Scientist: How does a helix get a grip on a surface where nonpolar side chains and open loop backbone lie among charges of both signs? That is the problem at this site on the DUF523 domain-containing protein from Victivallis, and the starting design is a 68-residue minibinder.

The target sequence is: MSRPRFGISRCLLGECVRYDGRHKLDPYLRDQLGRLVEWVPVCPEVECGLSVPREPIRLVGEQLETVETRRDLTARMEEFCRRRAEELAELELAGFIFKSKSPSCGLSGVGIFDAAGNRVGEGRGCFAAAWLRRFPGFVVVEAEALREPGARRELERRIEELSK

The starting binder is: GRAELEALGGRAEVAARKFEEMVRAVQSGGVTTEERRAFERHAYKLNKMQVRYERLKRRVEAEERRRR

The predicted pose of the binder on its target:
């Protein structure tokens, strides 16, 4: 049985695609889980045309904005997310591992800010939202949850069961 | 051909309706670990079927265009 394909936030594999040019390599994901799945790396911010390095972005109300210059990136990101989800639909994906707290990839707990810069709520990253709408029922996990060894073992079991 | 495409489409539609029923059960809460894994397995199977359908559709439509 070929390994099932999983999408993953690209920085988790050690690619330097974060706004500050750094990465968030997770050795468990790259080295251990990577033996069980075929990775399809995605970085919505770079793929929608933003540079590395770049001004950080955040959610302000229902908008996605650059933090300092307040440039509205909502339409660009939403259009990318719709297109990318349809492209990914052709790859026989089984699930996605999301980078926690990312304004594009965070599954939950993503800060929402007001115009004055105060955190006033929590939401979901734009790409994560588009993924969930397009692929209901797929295996989805935030990388932070996999800090717990029991969560790792359960995810590995969920992946094994996909072939039954 | 066109008949094969329609048969695959029919099977995909049946699987999609079953999946929708499973989604409602999962959203009701109280799902066992085994039920969640079955749900995830069905979602993956359905996705593969839909991908195969779309690939076959493109091939059939291209063949029909070449015969004109």
């Amino acid at each position: 049985m070929s390994r099932p394909r999983f999408g993953i936030s690209r920085c988790l594999l050690g690619e330097c695609v974060r706004y500050d040019g750094r990465h968030k390599l997770d050795p468990y994901l790259r080295d251990q889980l990577g033996r069980l799945v075929e990775w399809v790396p995605v970085c919505p911010e770079v793929e929608c045309g933003l540079s590395v390095p770049r001004e950080p972005i955040r959610l302000v109300g229902e908008q996605l904005e650059t933090v300092e210059t307040r440039r509205d990136l909502t339409a660009r990101m939403e259009e990318f997310c719709r297109r990318r989800a349809e492209e990914l639909a052709e790859l026989e994906l089984a699930g996605f591992i999301f980078k926690s707290k990312s304004p594009s990839c965070g599954l939950s707990g993503v800060g929402i800010f007001d115009a004055a810069g105060n955190r006033v709520g929590e939401g979901r990253g734009c790409f994560a939202a588009a993924w969930l709408r397009r692929f209901p029922g797929f295996v989805v996990v935030e990388a932070e949850a996999l800090r717990e060894p029991g969560a790792r073992r359960e995810l590995e079991r969920r992946i094994e069961e996909l072939s039954k | 051909g066109r008949a094969e495409l329609e048969a695959l489409g029919g099977r995909a539609e049946v699987a999609a309706r079953k999946f929708e029923e499973m989604v409602r059960a999962v959203q009701s809460g109280g799902v066992t670990t085994e039920e969640r894994r079955a749900f995830e397995r069905h979602a993956y199977k359905l996705n593969k079927m839909q991908v195969r359908y779309e690939r076959l559709k493109r091939r059939v439509e291209a063949e029909e265009r070449r015969r004109r």

Colleague: The binder lays its second helix across the target's loops around L93 and F138 and alongside the helix bearing E154, R157, R158 and E161. Its first helix reaches target P136. All the structures and changes in binding here are predictions, not measurements. Each design is compared with the template, the best design so far, from which it is made.

Scientist: What does E54R, on the binder's second helix, do?

Colleague: It ranks higher and becomes the template. The glutamate has no lasting contact with the target, whereas arginine forms a salt bridge with target E90 and a hydrogen bond to the backbone of A89. These links appear to outweigh its closeness to the positive target R134 and the loss of binder R55's salt bridge with target E92.

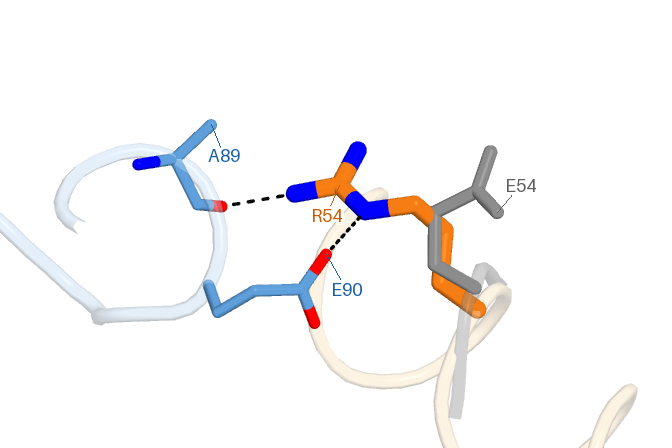
E54R beside target A89 and E90, with the old side chain in gray, the new one in orange and target residues in blue. In every panel, a dashed line is a polar contact in that particular model; the text follows the consensus of the predictions, so the two can differ.

Scientist: And Y44I, in the middle of that helix?

Colleague: That design is predicted to bind far worse. Tyrosine rests against target P4, L93, A94 and L162, a nonpolar patch suited to a broad ring. The variant cannot be placed reliably on the target, but the shorter, branched isoleucine probably fails to span the patch.

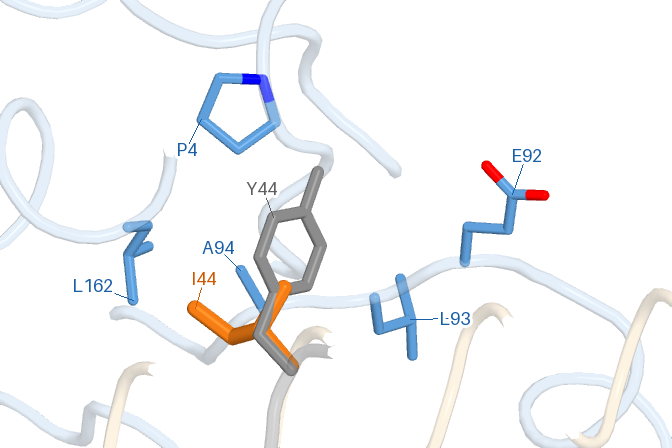
Y44I overlaid on the template's pose, with target P4, L93, A94 and L162.

Scientist: What about T33Y together with R54P?

Colleague: The pair ranks far lower. In the template, binder T33 only grazes target E154, while R54 holds target A89 and E90. No dependable pose emerges for the variant. Proline cannot replace arginine's bonds and tends to disrupt a helix, which makes it a likely cause, although this design does not separate the substitutions.

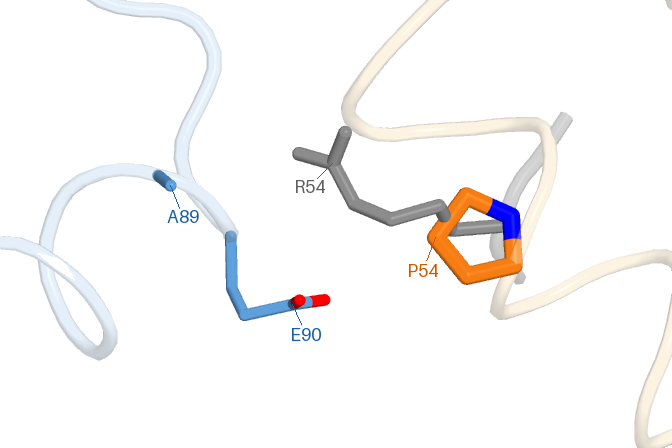
R54P overlaid on the template's pose, with target A89 and E90.

Scientist: How does E40Q fare?

Colleague: It ranks far lower, so E40 stays. This binder glutamate lies against target V139 and forms a salt bridge with R158. Glutamine is nearly the same shape but neutral, which suggests that the charge matters. The variant's placement is too uncertain to give new contacts.

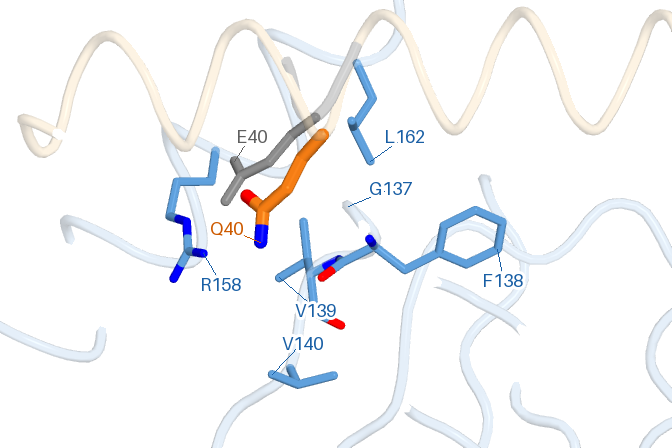
E40Q set onto the template's pose, near target V139 and R158.

Scientist: Suppose the binder takes V51R.

Colleague: Predicted binding is much worse. Valine sits against target E90 and E92. Those acids might seem to invite an arginine, yet the variant has no trustworthy bound arrangement. Perhaps the helix lies too close to the loop here to accommodate such a long side chain.

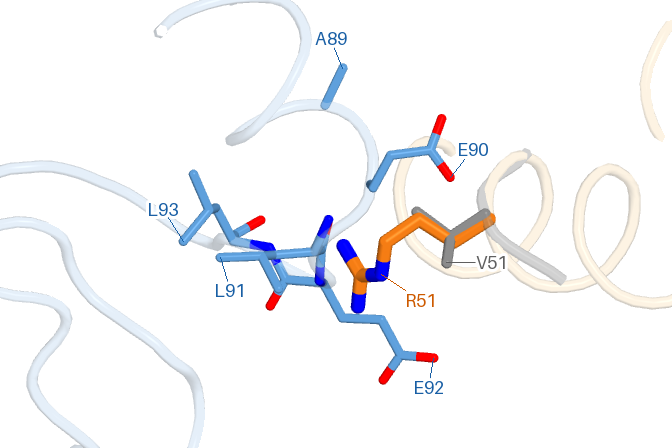
V51R set onto the template's pose, beside target residues A89 through L93.

Scientist: What happens with E40V and K45W combined?

Colleague: This design ranks far below the template. Valine cannot reproduce binder E40's salt bridge with target R158, and tryptophan replaces a lysine that hydrogen-bonds to the backbone of target K164. Either loss could be responsible, and without a reliable pose the new contacts are unknown.

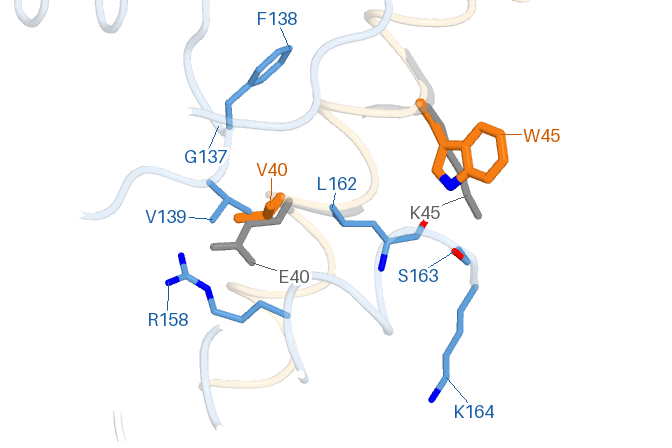
E40V and K45W overlaid on the template's pose, with target V139, R158, L162 and K164.

Scientist: And R37Y, toward the start of the second helix?

Colleague: It is predicted to bind better, and Y37 joins R54 in the template. Arginine forms salt bridges with target E154 and E161, but also sits near the positive R157. Tyrosine hydrogen-bonds to E154 and lies along R157, R158 and E161. A neutral ring plausibly suits this mixed stretch because it can use the carbon stems of charged side chains without being repelled. Binder R36 also gains a salt bridge with target E154, though it comes near the like charge of target R158, as binder E34 does with target E161.

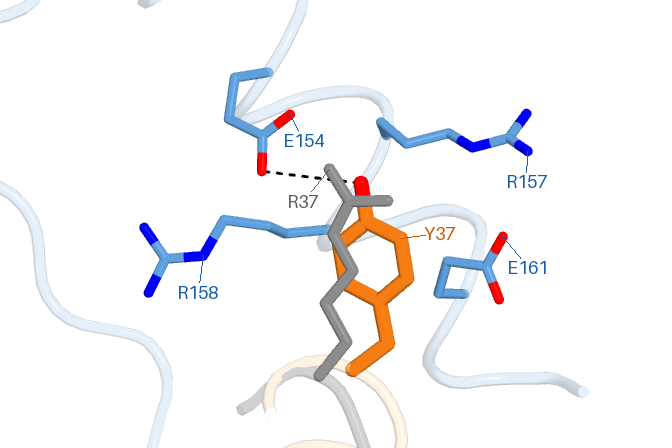
R37Y with target E154, R157, R158 and E161.

Scientist: What comes of N47G?

Colleague: It ranks much lower. The binder's asparagine hydrogen-bonds to the backbone of target L93 and leans on F138. The variant's position is unresolved, but glycine has no side chain for either job and also tends to loosen helices, so both effects may contribute.

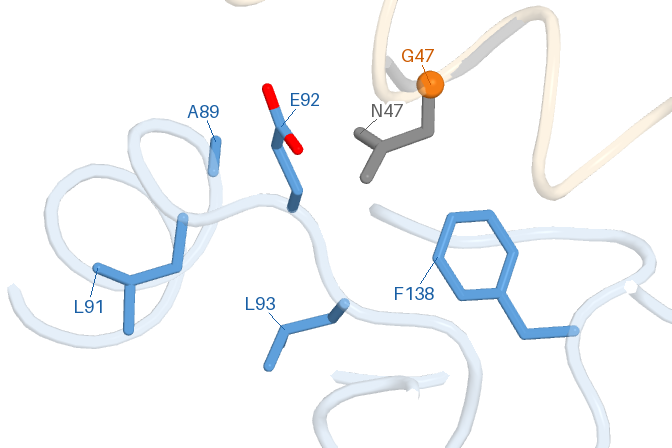
N47G placed on the template's pose, near target L93 and F138.

Scientist: How about R36E in the binder?

Colleague: That one is predicted to bind far worse. Arginine pairs with target E154 and rests against R158 despite their shared charge. Glutamate settles on neither, possibly because E154 repels it. Binder Y37 picks up packing against target E154, apparently too little to compensate.

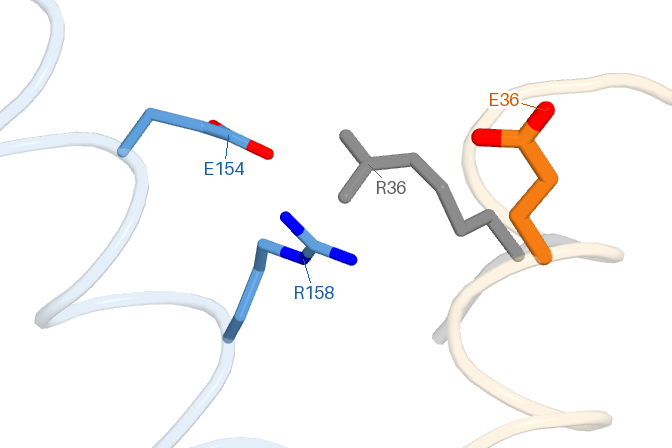
R36E with target E154 and R158.

Scientist: Over on the binder's first helix, what does F19H do?

Colleague: The design ranks higher, and H19 is carried forward. Phenylalanine simply packs against target P136. Histidine keeps that contact and adds a hydrogen bond to the proline's backbone. The likely advantage is a ring that can also donate to a backbone carbonyl in the loop.

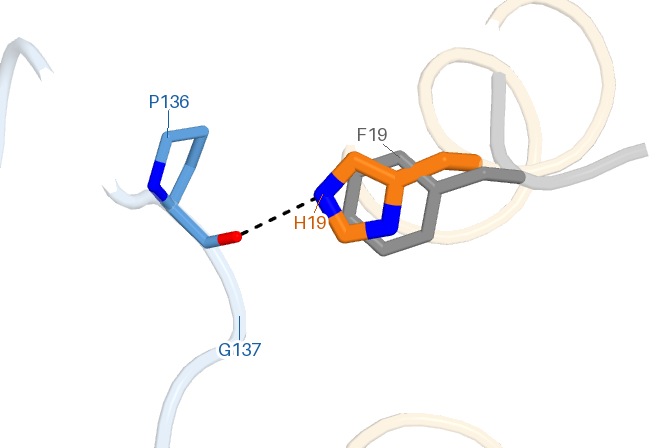
F19H with target P136 and G137.

Scientist: And E40S on this template?

Colleague: It ranks far lower, with no convincing pose. Serine is short and uncharged, so it is unlikely to match glutamate's packing on target V139 and cannot form the salt bridge with R158. Glutamine, valine and serine all remove the negative charge, a common explanation for their outcomes, though valine comes with another substitution.

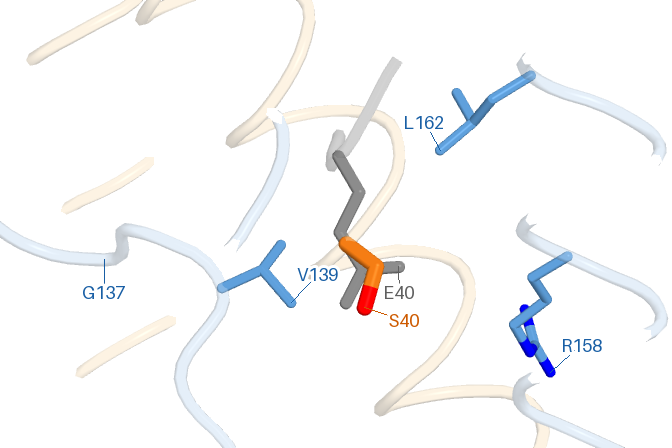
E40S with target G137, V139, R158 and L162.

Scientist: Where does N47D land?

Colleague: Far lower in the ranking. Aspartate still touches target F138, but the hydrogen bond to the L93 backbone disappears, as does binder K45's bond to the backbone of target K164. Asparagine's amide can donate a hydrogen bond, and a charged aspartate cannot. Taken with glycine, this suggests that position 47 needs a donor as well as the appropriate size.

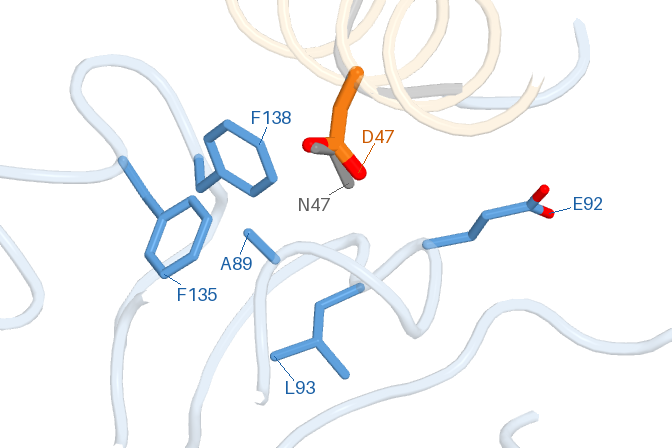
N47D with target E92, L93 and F138.

Scientist: What does R36E do now that the template carries H19?

Colleague: It ranks lower here too, plainly but less steeply than before. Again the salt bridge with target E154 and the packing against R158 go, and glutamate finds no stable partner. Elsewhere, binder R41 trades a backbone hydrogen bond to target E161 for packing, binder N47 gains a bond to the backbone of target L91, and binder R54 packs against target E90. Whether those shifts soften the loss is unclear. R36 stays.

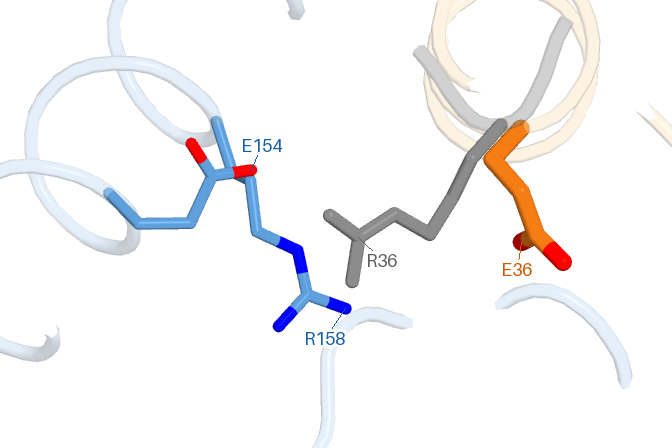
R36E in the H19 template, beside target E154 and R158.

Scientist: What is the outcome for Y44W?

Colleague: It is predicted to bind much worse. In this template the tyrosine fits against target L93, A94 and L162, while the tryptophan variant cannot be positioned with confidence. Since both the smaller isoleucine and the larger tryptophan rank far lower, the patch seems to select for tyrosine's shape, or perhaps its hydroxyl, over nonpolar bulk alone.

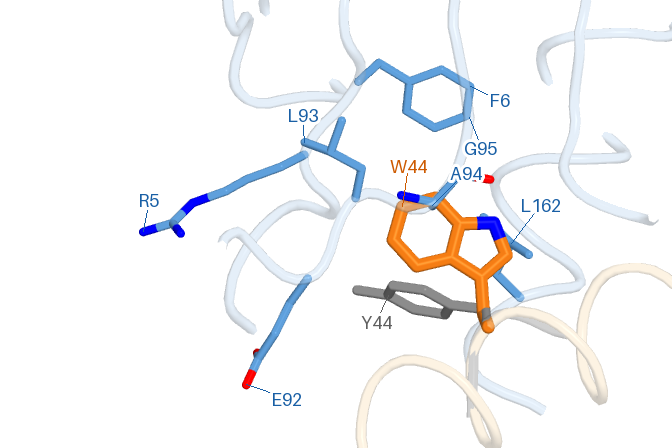
Y44W overlaid on the template's pose, with target L93, A94 and L162.

Scientist: And F39A with R58A, both on the second helix?

Colleague: Together they rank higher, and both enter the template. Binder F39 lies against target G137, which alanine only brushes. Binder R58 has a salt bridge with target E90, whereas A58 makes no persistent contact. Binder A43 also loses its contact with G137. These losses do not explain the gain, and neither substitution can be credited alone.

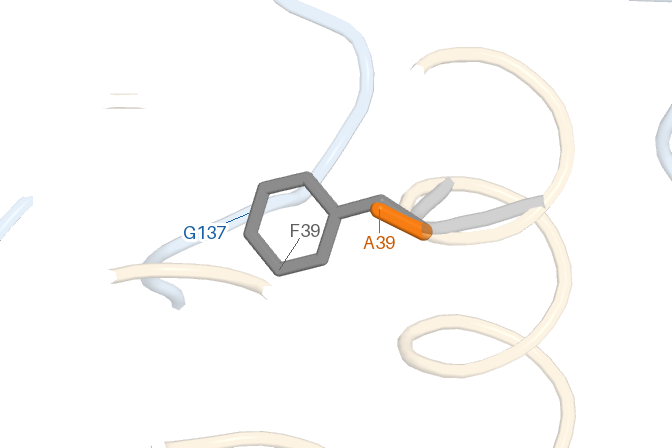
F39A beside target G137.

Scientist: What about T33R?

Colleague: It ranks about level with the template, so T33 is kept. Threonine scarcely reaches target E154, and arginine forms a salt bridge with it. That may add little because binder R36 and Y37 already engage the same glutamate.

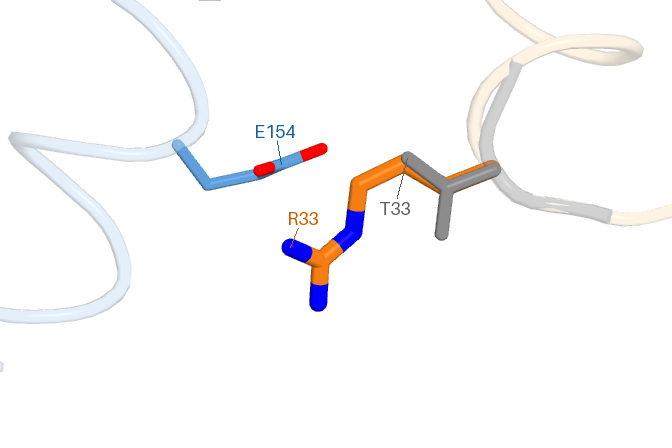
T33R beside target E154.

Scientist: Which design stands highest overall?

Colleague: The one carrying F19H, R37Y, F39A, E54R and R58A. It is predicted to bind far better than the starting design, and its interface is modelled with confidence.

Its sequence is: GRAELEALGGRAEVAARKHEEMVRAVQSGGVTTEERYAAERHAYKLNKMQVRYRRLKARVEAEERRRR

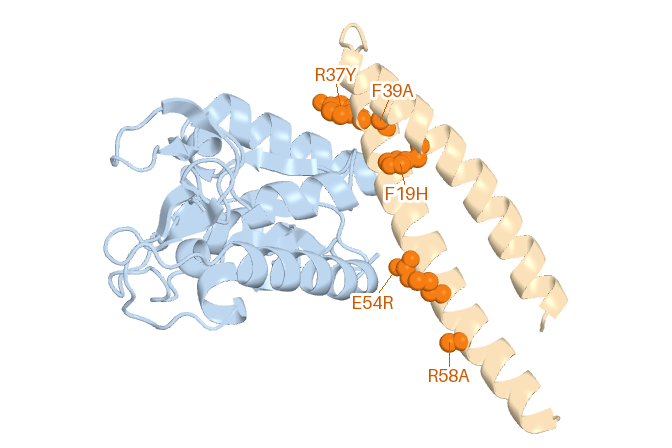
The whole final complex, with the target in pale blue, the binder in pale orange and the side chains that differ from the start as orange spheres.

Scientist: So what does this target want from a binder?

Colleague: The predictions favor a closely fitted core on the binder's second helix: glutamate at 40 facing target R158, tyrosine at 44 on the nonpolar patch around target L93 and L162, asparagine at 47 donating to the L93 backbone, and a compact valine at 51. On either side, they favor arginines at 36 and 54 to pair with target E154 and E90. Rings that can also hydrogen-bond are preferred at 37, where tyrosine covers the target's mixed charges, and at 19, where histidine meets target P136.

They argue against removing the charge at 40, resizing the side chain at 44, losing the donor at 47, or placing an acid at 36 or arginine at 51, and probably against proline within the helix. Binder positions 39 and 58 can be alanine together, and an added salt bridge from 33 brings no clear predicted gain, so the fit of each side chain to its part of the site appears to matter more than accumulating contacts.